Biochemist: The target is a PqqD family protein from Streptococcus: MKIFSKKHKLEIKKIENGAIVFDKSTGYYFQTNEIGVKILLMLSENMSEEEIAISLSKEFKEDLANIKEDILLFMNSLKESRIL

The starting nanobody, numbered sequentially along its chain, is: ELQLVESGGGLVQAGGSLTVSCAASGRTISDLLMGWSRQAPGKERELVAGITRDGSIFYADTVKGRFTISRDNAKNTLYLQMNSLKPEDTAMYYCAANDGRPLIIGKQYWGQGTQVTVSG

Structural biologist: Every structure and outcome we discuss is a model's prediction, not an experimental result.

Biochemist: Can the candidate with binder mutations P102H and I105Y out-bind the starting design?

Structural biologist: No, it is predicted to fall short. In CDR3, H102 adds a hydrogen bond to target N33. However, I105 nestles among target F30, F74, S77, L78 and S81, and tyrosine keeps only F30 and S77. The ring may fit that largely hydrophobic patch poorly. The start remains the running best.

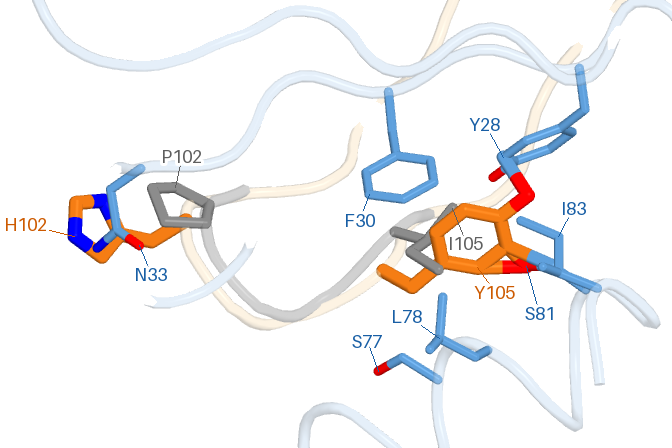
I105Y and P102H, with old side chains gray, new ones orange, and target residues including F30, N33 and S77 blue. The close-ups each come from a single predicted structure, whose polar contacts are dashed; the text counts only contacts that most of the models share.

Biochemist: Does F58R with I105V help or hurt?

Structural biologist: Neither, by prediction, so both are dropped. In CDR2, arginine loses phenylalanine's packing against target I20 but hydrogen-bonds to the target's K14 backbone. V105 keeps most of isoleucine's contacts, trading target F74 for Y28 and I83. A compact, branched side chain seems acceptable there.

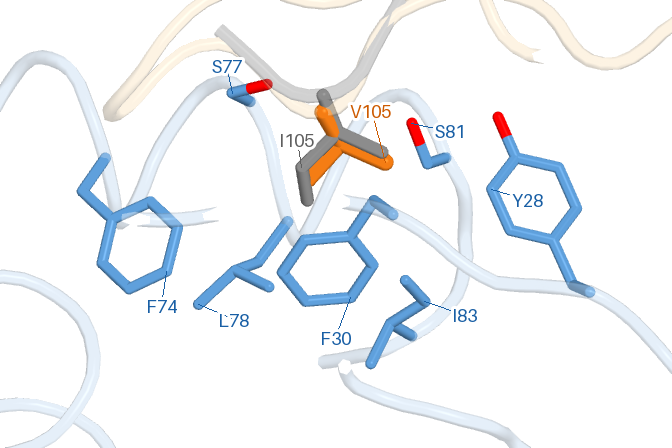
I105V among target Y28, F30, F74, L78 and I83.

Biochemist: Up, down or flat: how do Y59E and G106R affect binding?

Structural biologist: Down, in the model. Binder position 59 bonds to target K13 through its backbone, which glutamate preserves. G106 grazes target Y28 and S81, whereas arginine finds no stable partner. Elsewhere, binder D61 gains a salt bridge to target K13 while binder E44 loses one to target K24. Neither mutation is clearly responsible.

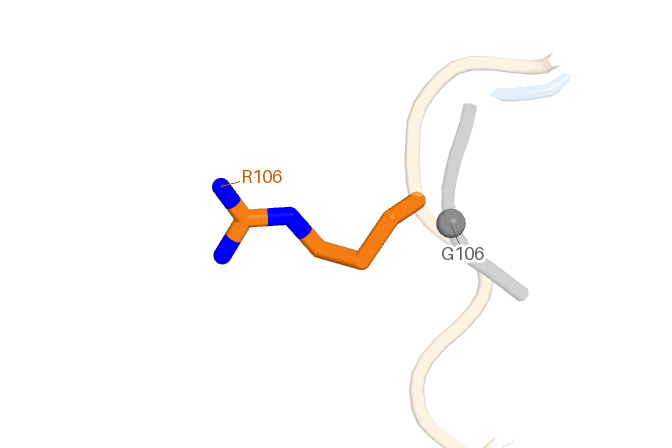
G106R, with no target residue near enough to draw.

Biochemist: Y59R with I104Y: keep or toss, binding-wise?

Structural biologist: Either. Predicted binding is about the same, and the running best stands. R59 retains the backbone bond to target K13, while binder position 104 shifts its packing from target L73 to S77, plausibly an even trade along one helix.

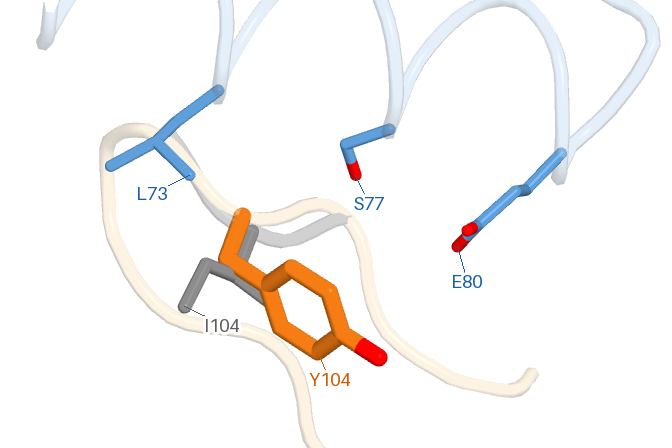
I104Y beside target L73, S77 and E80.

Biochemist: Tell me what L33I with T52D does to affinity.

Structural biologist: It lowers predicted affinity. In CDR1, L33 lies against target I20, Y29, F30 and Q31, while isoleucine holds only Y29 and Q31. In CDR2, D52 keeps target Q31 and adds I15. The lost packing or a charge beside that hydrophobic residue could be the cost.

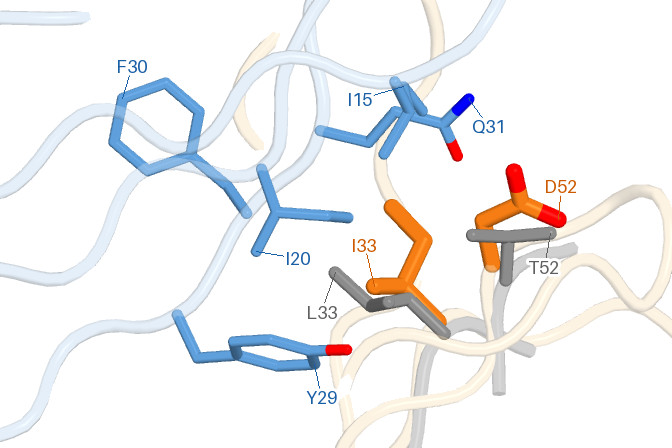
L33I and T52D with target I15, I20, Y29, F30 and Q31.

Biochemist: Suppose M34W and A97F are present. Would this become a poorer binder?

Structural biologist: No, it is modelled as about as good, and neither is carried forward. These CDR1 and CDR3 positions only brush target Y29, before and after, so the rings apparently add little to the interface.

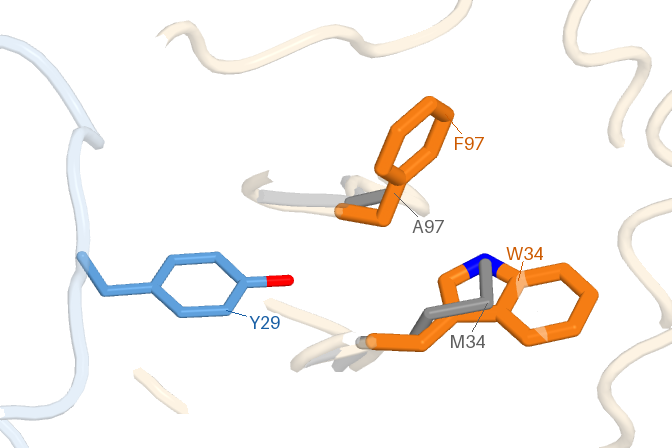
M34W and A97F near target Y29.

Biochemist: Can the T52Y and I105M candidate out-bind the running best?

Structural biologist: No, it is predicted to fall far short. Originally, T52 rests against target Q31 and I105 occupies the patch around target F30 and L78. This candidate cannot be placed reliably on the target, so there are no new contacts to explain the drop.

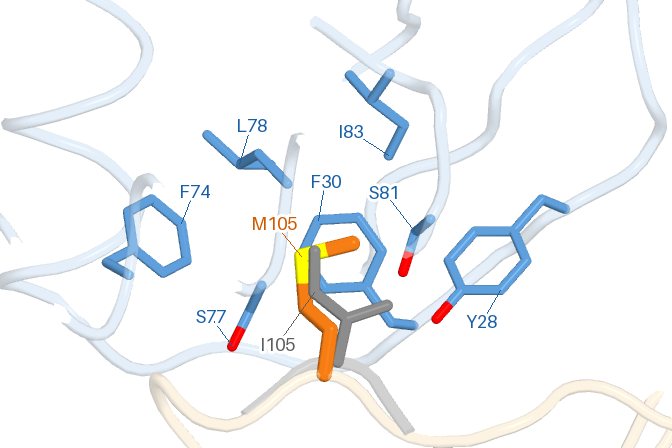
I105M with target F30, F74, S77 and L78.

Biochemist: Does G106H with Q108Y help or hurt?

Structural biologist: It hurts predicted binding. In CDR3, Q108 hydrogen-bonds to the target backbone at G27 and Y29. Tyrosine keeps the packing on target Y28 and Y29 but loses the Y29 bond, which may matter. H106 makes no lasting contact, and binder I105 slips off target F74.

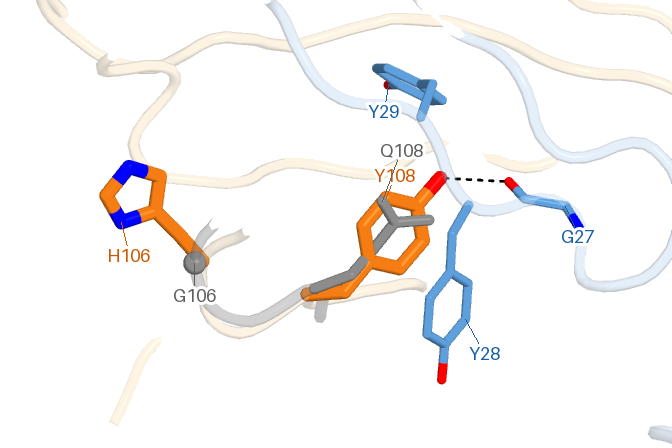
Q108Y and G106H with target G27, Y28 and Y29.

Biochemist: Up, down or flat for D54K with R101T?

Structural biologist: Flat, as computed, so the start is still the running best. Neither aspartate nor lysine at CDR2 position 54 engages the target steadily, and CDR3 position 101 only skims target Q31 either way. That may be why the charge changes are tolerated.

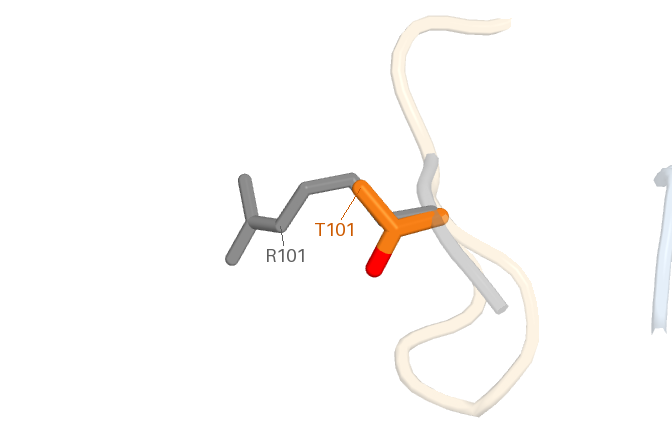
R101T, with no target residue within drawing distance.

Biochemist: A96L with L103Y: keep or toss?

Structural biologist: Keep; predicted binding improves, making this the running best. Both sit in CDR3. L96 still packs against target Y29, though it loses alanine's backbone bond there and binder M34 gains one. Y103 retains leucine's contacts with target D70, L73 and F74 and extends to N33 and I35. A ring with a polar tip plausibly suits this mixed surface, but either mutation could contribute.

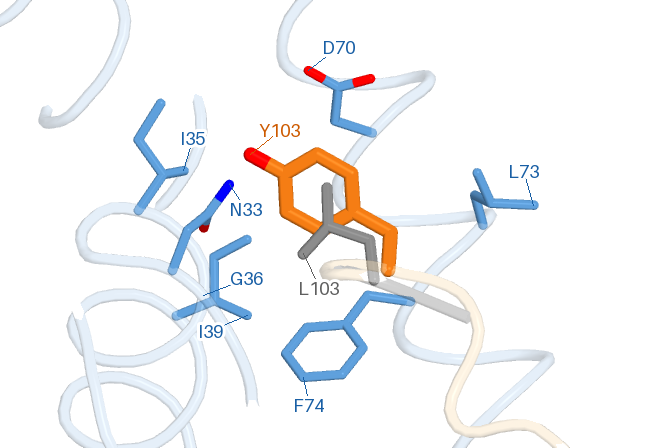
L103Y among target N33, I35, D70, L73 and F74.

Biochemist: Tell me what adding L33F and L96S does to affinity.

Structural biologist: It lowers it, in the prediction. F33 touches the same target residues as leucine. S96 adds hydrogen bonds to target Y29, while binder M34 loses its own. Extra hydrogen bonds need not pay for burying a polar group, and phenylalanine may crowd its site, but the contacts don't settle it.

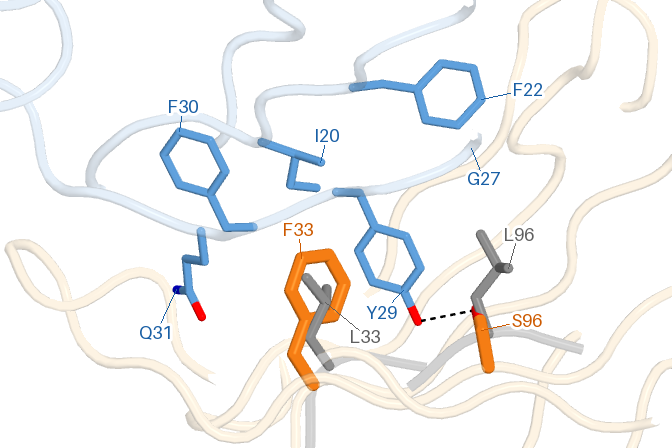
L33F and L96S with target I20, F22, Y29 and F30.

Biochemist: Suppose D54E and F58Y are present. Would binding be poorer?

Structural biologist: No, it is predicted to be better, and both join the running best. E54 hydrogen-bonds to target Q31, where aspartate has no steady contact, probably because glutamate reaches farther. Y58 keeps target K13 but gives up phenylalanine's contacts with I20 and Y29. The new bond is a tempting explanation, though no candidate isolates it.

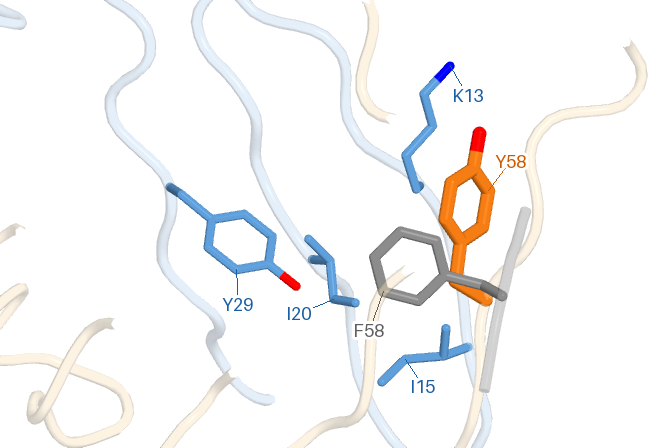
F58Y near target K13, I15, I20 and Y29.

Biochemist: Can the E54S and Y103K candidate out-bind that running best?

Structural biologist: No, its modelled binding falls short. S54 loses the bond to target Q31. K103 forms a salt bridge with target D70 but abandons tyrosine's hydrogen bond to target N33 and its packing across N33, I35, L73 and F74. A charge pair seems a poor substitute for that coverage.

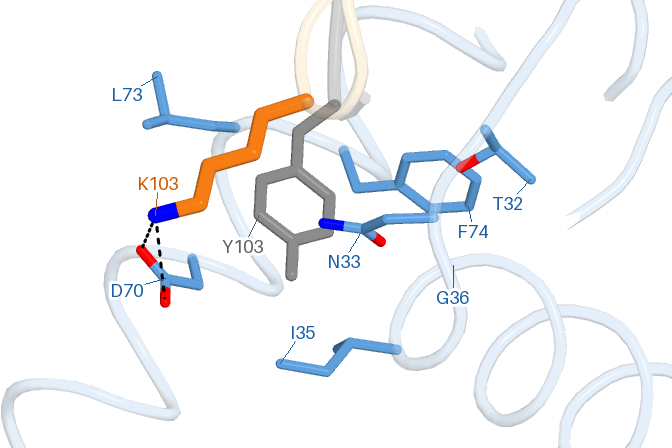
Y103K with target N33, I35, D70, L73 and F74.

Biochemist: Does G35W with Q108M help or hurt?

Structural biologist: It hurts, according to the model. In CDR1, W35 packs against target I20 and Y29, where glycine makes only glancing contact with Y29, but binder M34 loses its backbone bond there. M108 lies against target Y28 and Y29 without glutamine's bond to the Y29 backbone. The added packing may not repay those lost bonds.

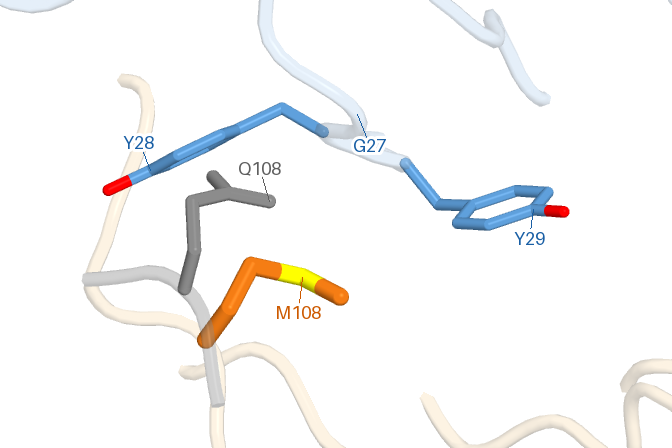
Q108M beside target G27, Y28 and Y29.

Biochemist: Up, down or flat: how do N98Q and G106I affect binding?

Structural biologist: Down, by a large predicted margin. In CDR3, N98 hydrogen-bonds to the backbone of target Y29. Glutamine still packs against target Y29 and F30 but loses that bond, perhaps because its amide overshoots. I106, like glycine here, has no stable contact, yet could restrict the loop's shape. Binder R53 also lets go of target Q31.

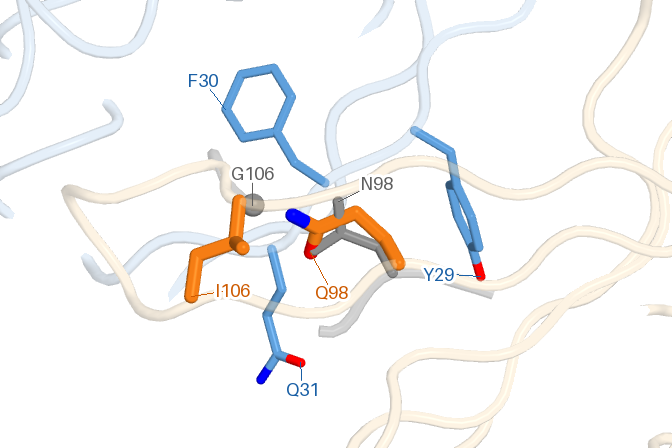
N98Q and G106I with target Y29, F30 and Q31.

Biochemist: Y103R with Q108L: keep or toss?

Structural biologist: Toss; predicted binding worsens. R103 merely grazes target N33, D70 and L73, where tyrosine packs broadly. L108 contacts target Y28 and Y29, but its side chain cannot replace glutamine's hydrogen bond to the Y29 backbone. Both losses plausibly contribute.

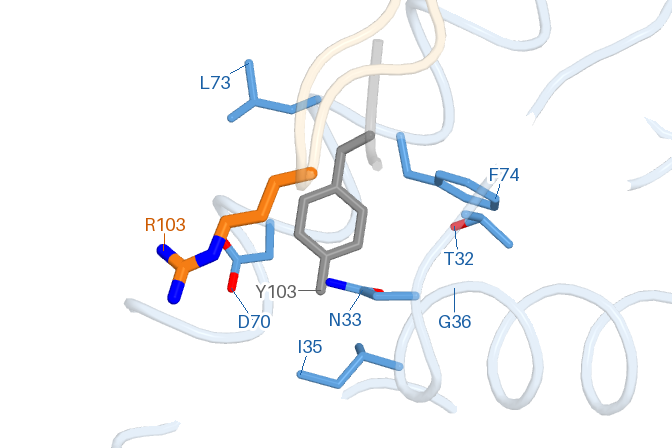
Y103R near target N33, D70, L73 and F74.

Biochemist: Tell me what R101Y with Q108T does to affinity.

Structural biologist: It raises predicted affinity, and both are kept. Y101 packs against target Q31 and T32, whereas arginine hardly reaches Q31. T108 retains the contact with target Y28 and the bond to the Y29 backbone, and adds packing on Y29. Tyrosine, methionine and leucine all lose that bond, suggesting it matters, although each comes with another mutation.

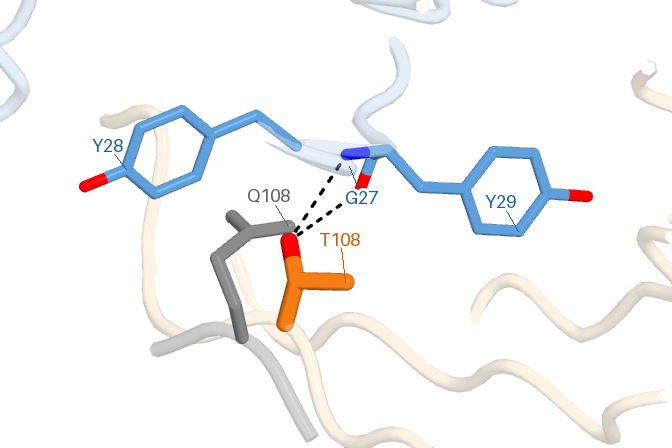
Q108T beside target G27, Y28 and Y29.

Biochemist: Which design is best overall?

Structural biologist: The one carrying D54E, F58Y, A96L, R101Y, L103Y and Q108T. It is predicted to bind far better than the start, with a confidently modelled interface. Its sequence is: ELQLVESGGGLVQAGGSLTVSCAASGRTISDLLMGWSRQAPGKERELVAGITREGSIYYADTVKGRFTISRDNAKNTLYLQMNSLKPEDTAMYYCLANDGYPYIIGKTYWGQGTQVTVSG

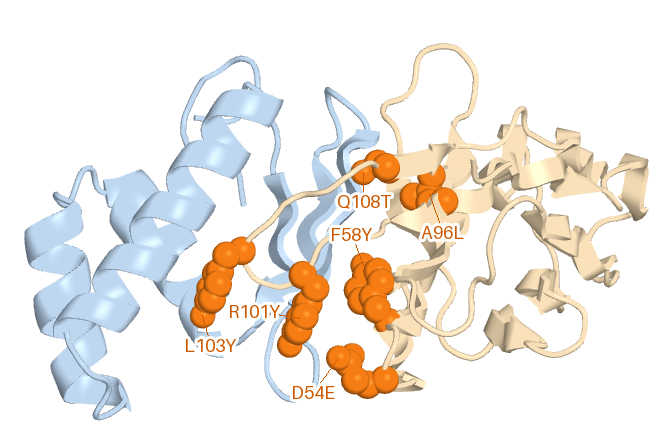
The whole final complex, with the target pale blue, the binder pale orange, and side chains that differ from the start as orange spheres.

Biochemist: What does this target want from a binder?

Structural biologist: The predictions favor a CDR3 that grips both the target strand around Y29 and the neighboring helices. Along the strand, they favor leucine at binder position 96, tyrosine at 101, and short polar side chains, N98 and T108, that bond to the target backbone. Against the helices, they favor tyrosine at binder position 103 and a branched hydrophobic residue, isoleucine or valine, at 105.

Around that core, binder L33 packs across target I20 and Y29 to Q31, and binder R53 and E54 hydrogen-bond to Q31. The framework contributes too: binder E44 pairs with target K9 and K24, while binder R45, L47 and W110 cover target F22.

Because the mutations come in pairs, preferences at single positions are inferences. With that caution, the predictions argue against lysine or arginine at binder position 103, tyrosine or methionine at 105, bulk in place of G35 or G106, and any side chain at 98 or 108 that gives up the hydrogen bond to the target's Y29 backbone.